# Substitutions in a nanobody against a putative pterin-4-alpha-carbinolamine dehydratase

The target is a putative pterin-4-alpha-carbinolamine dehydratase: MSLADNKCIPCRGGVPPLTESQAMNLLGQLDSSWELTNSATHLQRSYLFKNFVHAMDFANKLADVAEEEGHHPELHIGWGKCTVDLWTHKINGLTESDFFLAAKSDRVLEIVRSATEGIQP

The starting nanobody, numbered sequentially, is: QLQLVESGGGLVQAGGSLRLSCTASGSIIGAGWFRQGPGKEREFVAYINLDIGPIYYADSVKGRFTISRDNAKNTLYLQMNSLKSEDTAVYYCAARPSSGTRSGWVWGKGTRVTVSS

This is the structural model for those sequences.
């Protein structure tokens, strides 16, 4: 079962965030462009596109997924780029749902086929 | 295309040390080690991000294992000290390539480490 096949679960607080080890195990199941940031409390990937319109198309499609899952990223959009930043605000850290949404984000990239040059150092 | 070759595995007694090597055939932006013990899922061991510099270790190996690199040889090392029987596993080098149109992880074939009591 792929990470993208799991449903995001709303966080009500009071649960501990994933440890670094748990986060790294999940990271190893994602596309290698995902990274842990902010002392392993955030999960981040930048997607590259041919132009601003393609970046916006990706962002809008990801927004639909986020609304359906009830779990939302922060998005930073520029010309030819969309950076997806994930964490669970209620615990100021990562949960499995952050990784599930990250995997779903990668599936959205597959839908936006002609713009997917998802290479960024 | 990026290839990874691990070496350095073997049989070692508990309390002993072993150093694993992983040589990459191309440019990478991050690399690390994962392991799979008998009947277990593959688990994270250690990782180094070559761009921004953070190093991560699994809690079970902190203080015992050290990841390092030799840029001139394009080689990643895992120094394993104070080995325990639960460290028995096939150890895989994994890396993120810096070039190409795909951003998948590249994995080596693995090197076996057996820790005997």
């Amino acid at each position: 079962m792929s990470l993208a096949d799991n449903k995001c679960i709303p966080c009500r607080g009071g649960v501990p965030p994933l440890t670094e080890s748990q986060a790294m195990n999940l990271l190893g199941q994602l596309d290698s462009s995902w990274e842990l940031t902010n002392s392993a409390t955030h999960l981040q990937r930048s997607y590259l596109f041919k132009n601003f319109v393609h970046a916006m198309d990706f962002a809008n499609k990801l927004a639909d997924v986020a609304e359906e899952e009830g779990h939302h990223p922060e998005l930073h959009i520029g010309w030819g780029k969309c950076t997806v930043d994930l964490w669970t605000h209620k615990i100021n850290g990562l949960t499995e749902s952050d990784f599930f949404l990250a995997a779903k984000s990668d599936r959205v990239l597959e839908i936006v086929r002609s713009a997917t040059e998802g290479i960024q150092p | 295309q990026l290839q990874l070759v691990e070496s350095g595995g073997g049989l070692v007694q508990a309390g002993g040390s072993l150093r694993l090597s992983c040589t990459a055939s191309g440019s990478i932006i991050g690399a690390g080690w994962f392991r799979q013990g008998p009947g277990k899922e593959r688990e994270f061991v250690a990782y180094i991000n070559l761009d921004i510099g953070p190093i991560y270790y699994a809690d079970s190996v902190k203080g015992r294992f050290t990841i390092s690199r030799d840029n001139a040889k394009n080689t990643l090392y895992l120094q394993m000290n104070s080995l325990k029987s639960e460290d028995t596993a096939v150890y895989y080098c994994a890396a993120r390539p810096s070039s190409g149109t795909r951003s998948g992880w590249v994995w080596g074939k693995g090197t076996r480490v057996t820790v005997s009591s």

All structures and binding outcomes here are computed predictions, untested by experiment.

## I29R

Binder I29, in the CDR1 loop, has no assignable contacts because the starting design has no reliable placement on the target. The I29R mutant is predicted to be about as able to bind as its parent. It also lacks a defined position and is not kept.

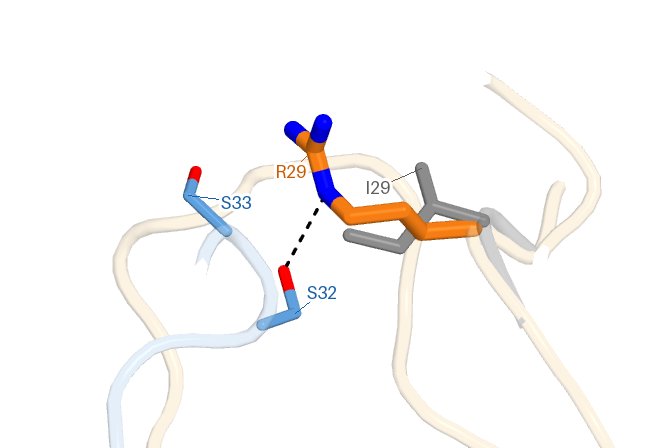
I29R near target S32 and S33, with the parent overlaid on the new pose (old side chain gray, new orange, target blue). Each close-up shows one of several predicted models, with close polar atoms joined by dashes; a bond that most other predictions lack is treated as absent in the text.

## S103P and W105F

Binder S103 and W105, both in CDR3, likewise have no defined partners. Put simply, the double mutant is expected to stick much as before. Its placement stays uncertain, and the starting design remains the parent.

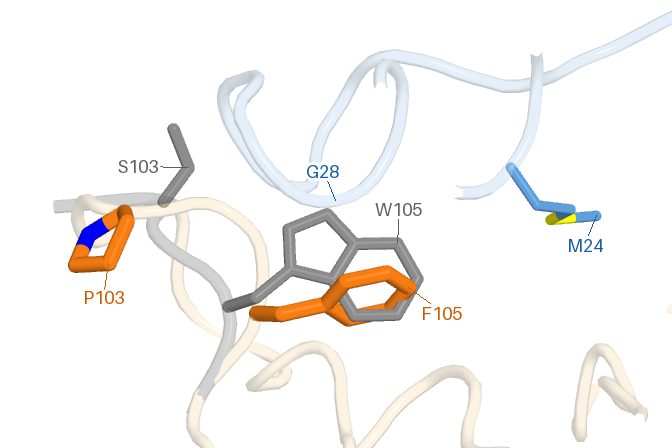
S103P and W105F near target M24 and G28, with the parent overlaid on the new pose.

## P97A

Binder P97 lies early in CDR3, again without assignable contacts. Predicted binding with P97A improves. The nanobody now takes a defined position, with the A97 backbone hydrogen-bonded to target S32. Alanine has the amide hydrogen and backbone freedom that proline lacks, which may let the loop settle. This mutant becomes the parent.

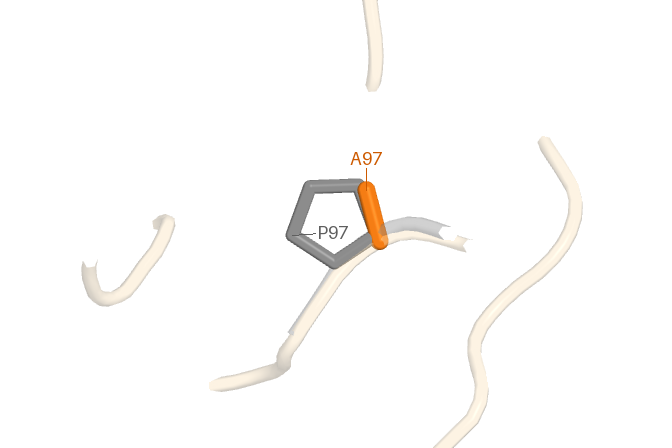
P97A, with the parent overlaid on the new pose.

## G104T

Binder G104, in CDR3, makes backbone-to-backbone hydrogen bonds with target G28 and L30, where a helix ends. Relative to the parent, G104T greatly lowers predicted affinity. The mutant cannot be placed reliably, perhaps because a branched side chain keeps the backbones apart.

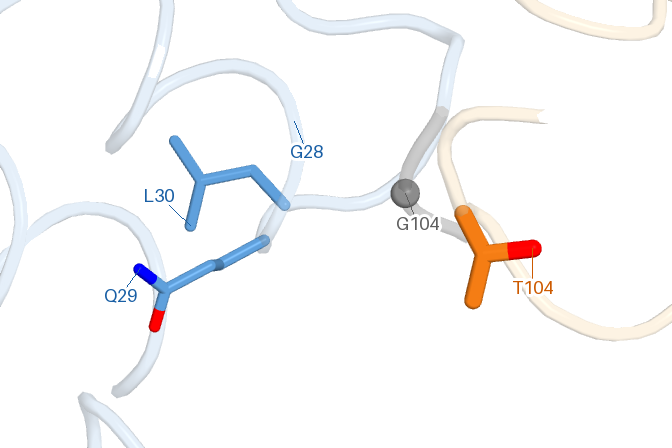
G104T overlaid on the parent's pose, near target G28, Q29 and L30.

## W105F

Binder W105 rests against target M24 and G28, hydrogen-bonding to the backbone of each. The W105F mutant is predicted to be far less able to bind, and its position becomes uncertain. Phenylalanine is smaller and lacks the indole NH, differences that probably matter now that there is an interface to lose.

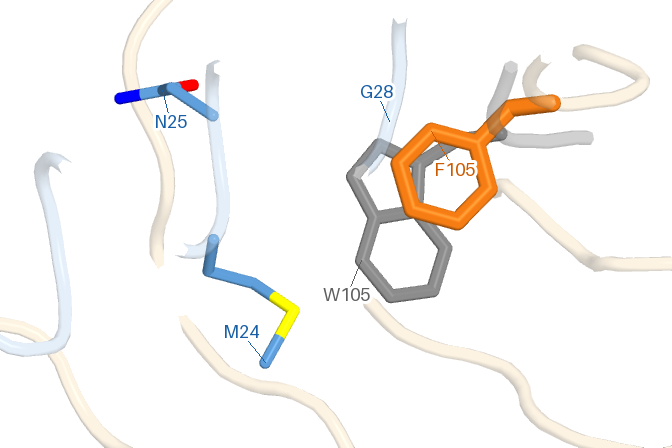
W105F near target M24, N25 and G28.

## R102I

Binder R102, in CDR3, only grazes target D31 and S32. In short, R102I is expected to make the nanobody stick less tightly. No dependable placement remains, a loss that such light contacts do not explain.

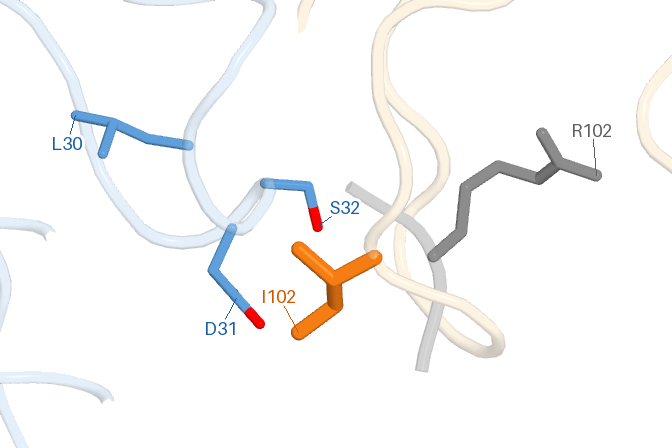
R102I overlaid on the parent's pose, near target L30, D31 and S32.

## S99R

Binder S99, also in CDR3, brushes target S32. Modelled binding with S99R worsens, and the complex loses its defined arrangement. Arginine may be too bulky here, or be repelled by nearby target R45.

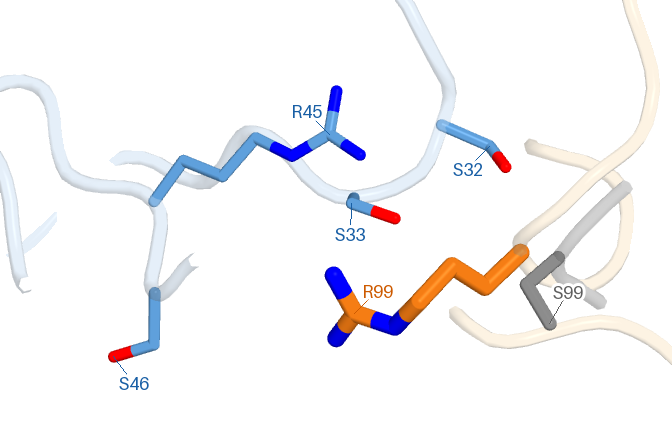
S99R overlaid on the parent's pose, near target S32, S33, R45 and S46.

## Y56L

Binder Y56, just past CDR2, lies against target M24, S39 and A40 and hydrogen-bonds to the target L36 backbone. With the parent as baseline, Y56L lowers predicted affinity. The mutant has no settled position, plausibly because leucine supplies neither the flat ring nor the hydroxyl.

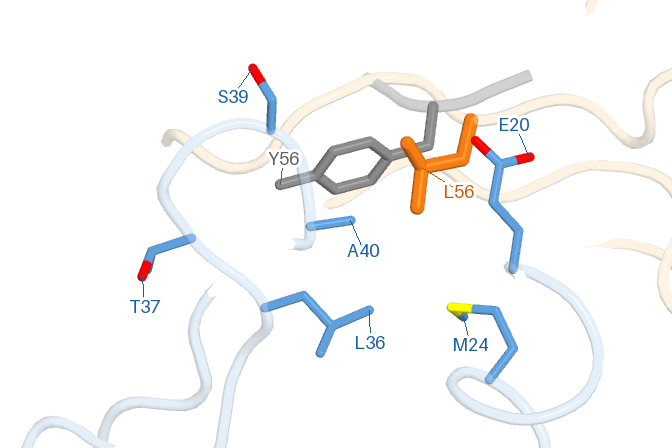
Y56L near target M24, L36, S39 and A40.

## I29R and S103I

Binder I29 now leans on target S32, while binder S103 skims target G28, L30, D31 and S32. The double mutant is predicted to be better able to bind and becomes the parent.

R29 keeps the contact with target S32 and hydrogen-bonds to its backbone, while I103 sets a nonpolar surface against target Q29 and L30. Binder K62 and R102 gain salt bridges to target E20 and D31, respectively, although binder W105 loses its backbone bond to target G28. Neither substitution can take sole credit, since I29R was tested alone only in a different parent.

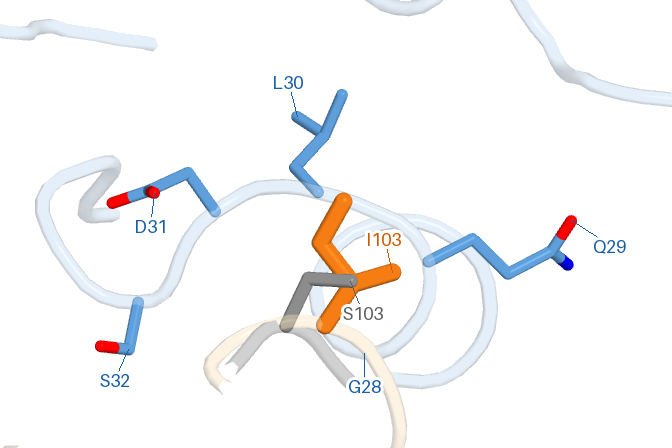
S103I near target G28 through S32.

## R102I with R29 and I103 present

Binder R102 now lies against target D31 in a salt bridge and hydrogen-bonds to target S33 and the S32 backbone, despite the nearby positive charge of target R45. Predicted binding with R102I worsens sharply. I102 only grazes target D31 and S32, and binder K62 also loses its salt bridge. This parent seems to depend on polar contacts that isoleucine cannot make.

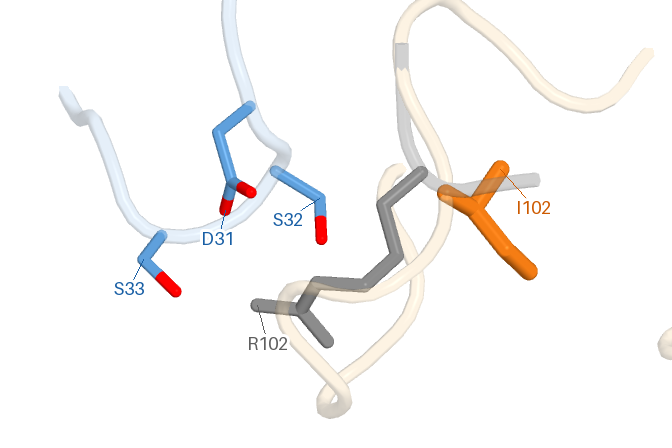
R102I near target D31, S32 and S33.

## P54E

Binder P54, in CDR2, has no consistent target contact. Compared with the parent, P54E greatly raises predicted affinity, and it is carried forward.

E54 meets target N38 and hydrogen-bonds to the target S39 backbone. Binder N49 gains a bond to the target L36 backbone, binder I52 reaches target T37, and binder R29 shifts its packing from target S32 to E35. The binder's K62 salt bridge and R102 packing on target D31 are lost. A carboxylate is a good acceptor for backbone amides, so glutamate probably anchors CDR2 beside this strand and loop.

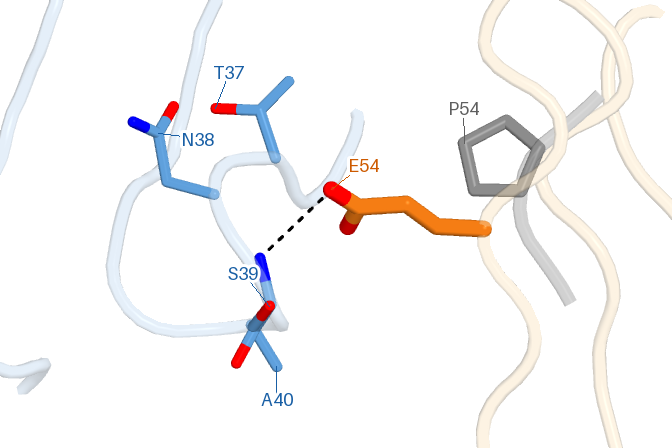
P54E near target T37, N38, S39 and A40.

## E54T and Y56W

Binder E54 holds target N38 and S39, while binder Y56 contacts target E20, M24, L36, S39 and A40. Put simply, the double mutant is expected to stick far less tightly. T54 makes no lasting contact, and W56 still packs but lacks the hydrogen bond to target L36. Binder N49 and I52 lose their recent gains. Threonine may be too short or tryptophan too large, but their effects cannot be separated.

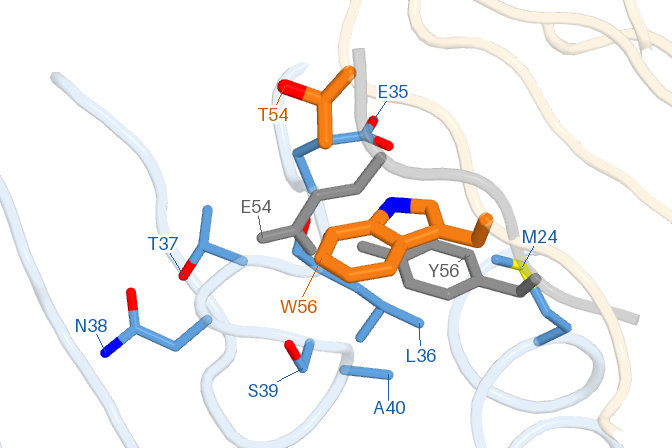
E54T and Y56W near target M24 and E35 through A40.

## Y56N

Binder Y56 spans the target helix at M24, strand at L36 and loop at S39. Computed binding with Y56N worsens. The nanobody adopts a different position, where N56 just brushes target S21. A small polar side chain apparently cannot stand in for the ring.

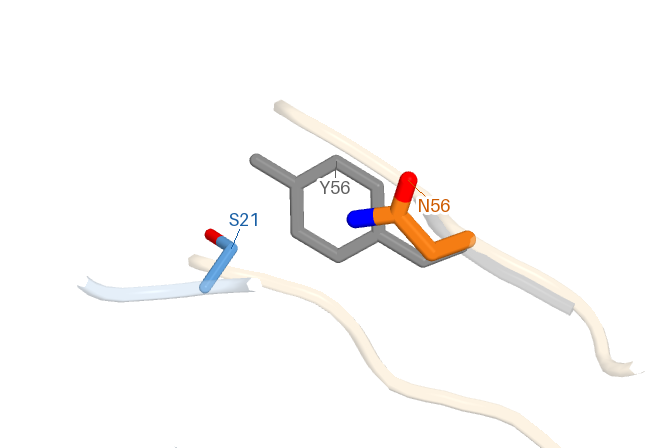
Y56N near target S21, with the parent overlaid on the new pose.

## G100K and I103L

In CDR3, binder G100 skims target D31, S32 and S33, and binder I103 rests on target Q29 and L30. Relative to the parent, the pair of substitutions lowers predicted affinity. K100 grazes only target S32, and L103 keeps only target L30. Binder R102 gains a backbone bond to target S32, but binder G104 loses its bond to target G28. Either substitution could be disturbing the loop's fit.

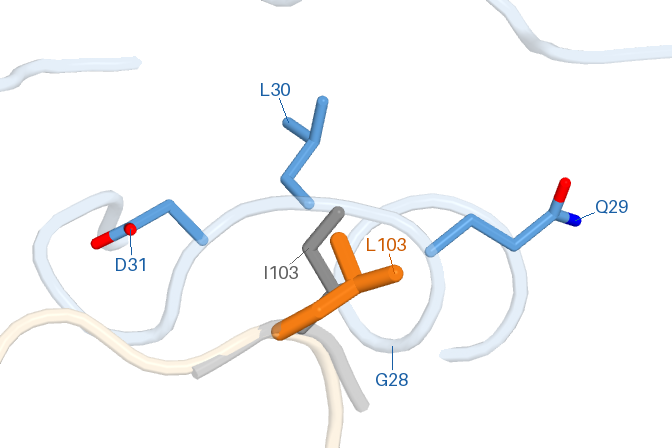
I103L near target G28, Q29, L30 and D31.

## N49P

Binder N49, in CDR2, hydrogen-bonds to the target L36 backbone. The N49P mutant is predicted to be much less able to bind. P49 has no stable contact, and the nanobody shifts. Binder Y56 loses its bond to target L36, and binder R29 and I52 leave target E35 and T37, although binder W105 regains a bond to target M24. Proline cannot donate a hydrogen bond and may also distort CDR2.

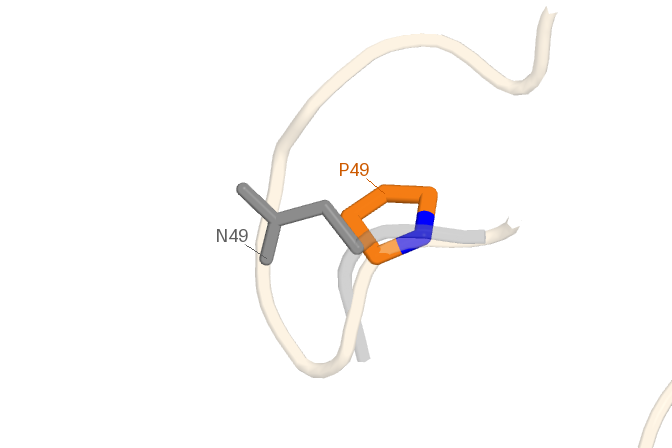
N49P, with the parent overlaid on the new pose.

## G104D

Binder G104 shares a backbone hydrogen bond with target G28. In short, G104D is expected to make the nanobody stick far more weakly. As with threonine, reliable placement is lost, suggesting that this site needs glycine's small size or flexibility.

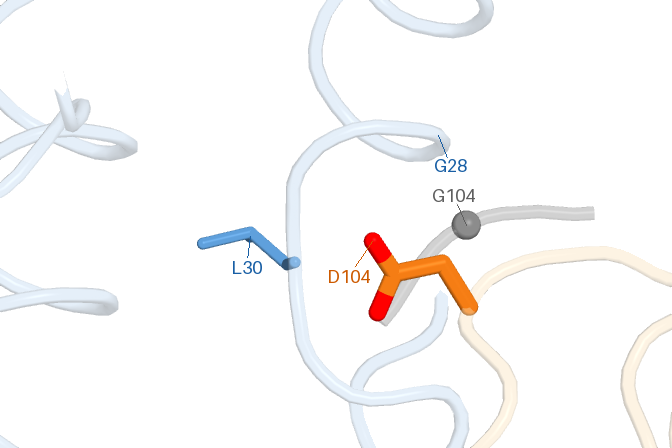
G104D overlaid on the parent's pose, near target G28 and L30.

## G100P

Binder G100 lightly touches target D31, S32 and S33. Predicted binding with G100P improves, making this mutant the parent. P100 itself has no persistent contact, but binder T101 gains a hydrogen bond to target D31, and the binder R102 backbone gains one to target S32. Binder I103 leaves target Q29, and binder G104 loses its bond to target G28. Proline may act indirectly, stiffening CDR3 in a suitable shape.

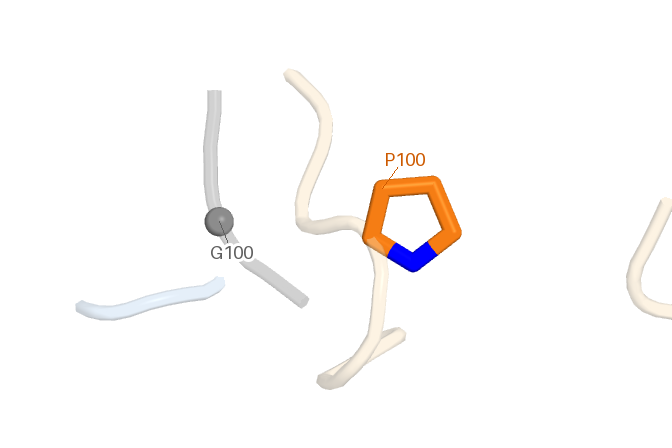
G100P, with the parent overlaid on the new pose.

## R102I with E54 and P100 present

Binder R102 now hydrogen-bonds to target S32 through its backbone. Against this parent, R102I keeps predicted affinity near baseline and is not adopted. I102 makes the same bonds. The substitution is probably tolerated here, unlike before, because the contacts no longer rely on the side chain.

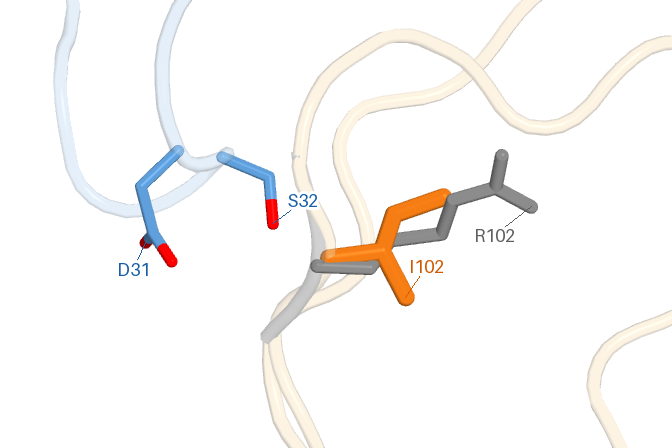
R102I near target D31 and S32.

## Y56F

Binder Y56 still contacts target E20, M24, L36, S39 and A40 and bonds to the L36 backbone. The Y56F mutant is predicted to be less able to bind. F56 keeps all these partners except L36. Binder N49 also loses target L36 and binder I52 loses target T37, while binder G104 regains its bond to target G28. Because only the hydroxyl is removed, that group probably helps hold CDR2 against the strand.

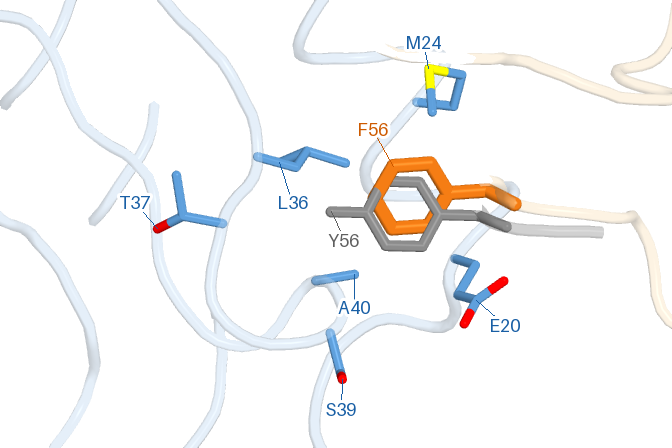
Y56F near target E20, M24, L36, S39 and A40.

## What the target wants from a binder

The best design carries I29R, P54E, P97A, G100P and S103I. It has a confidently modelled interface and is predicted to bind far better than the starting nanobody.

Its sequence is: QLQLVESGGGLVQAGGSLRLSCTASGSIRGAGWFRQGPGKEREFVAYINLDIGEIYYADSVKGRFTISRDNAKNTLYLQMNSLKSEDTAVYYCAARASSPTRIGWVWGKGTRVTVSS

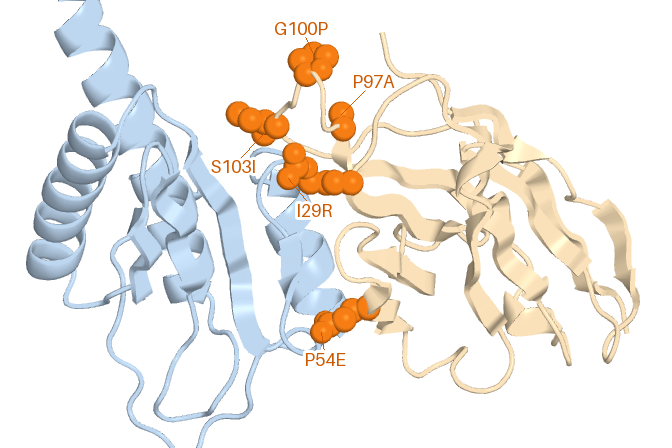
The final complex, with the target pale blue, the binder pale orange and the substituted side chains as orange spheres.

The predictions favor a binder that hydrogen-bonds to the target's exposed backbone. Along target L36 to S39, they favor asparagine at binder position 49, glutamate at 54 and tyrosine, with both ring and hydroxyl, at 56. Around target S32, binder R29 and R96 offer long hydrogen-bond donors, while the aromatic binder residues F44, Y47 and W105 cover target M24. The roles of binder F44, Y47 and R96 rest on modelled contacts alone, as none is varied.

In CDR3, the predictions favor alanine at 97, proline at 100, glycine at 104 and tryptophan at 105, with isoleucine at 103 supported only jointly with R29. Arginine is the safer choice at 102, although the final design tolerates isoleucine. They argue against proline at binder positions 49 and 97, arginine at 99, added bulk at 104, a smaller ring at 105 and every tested replacement for Y56.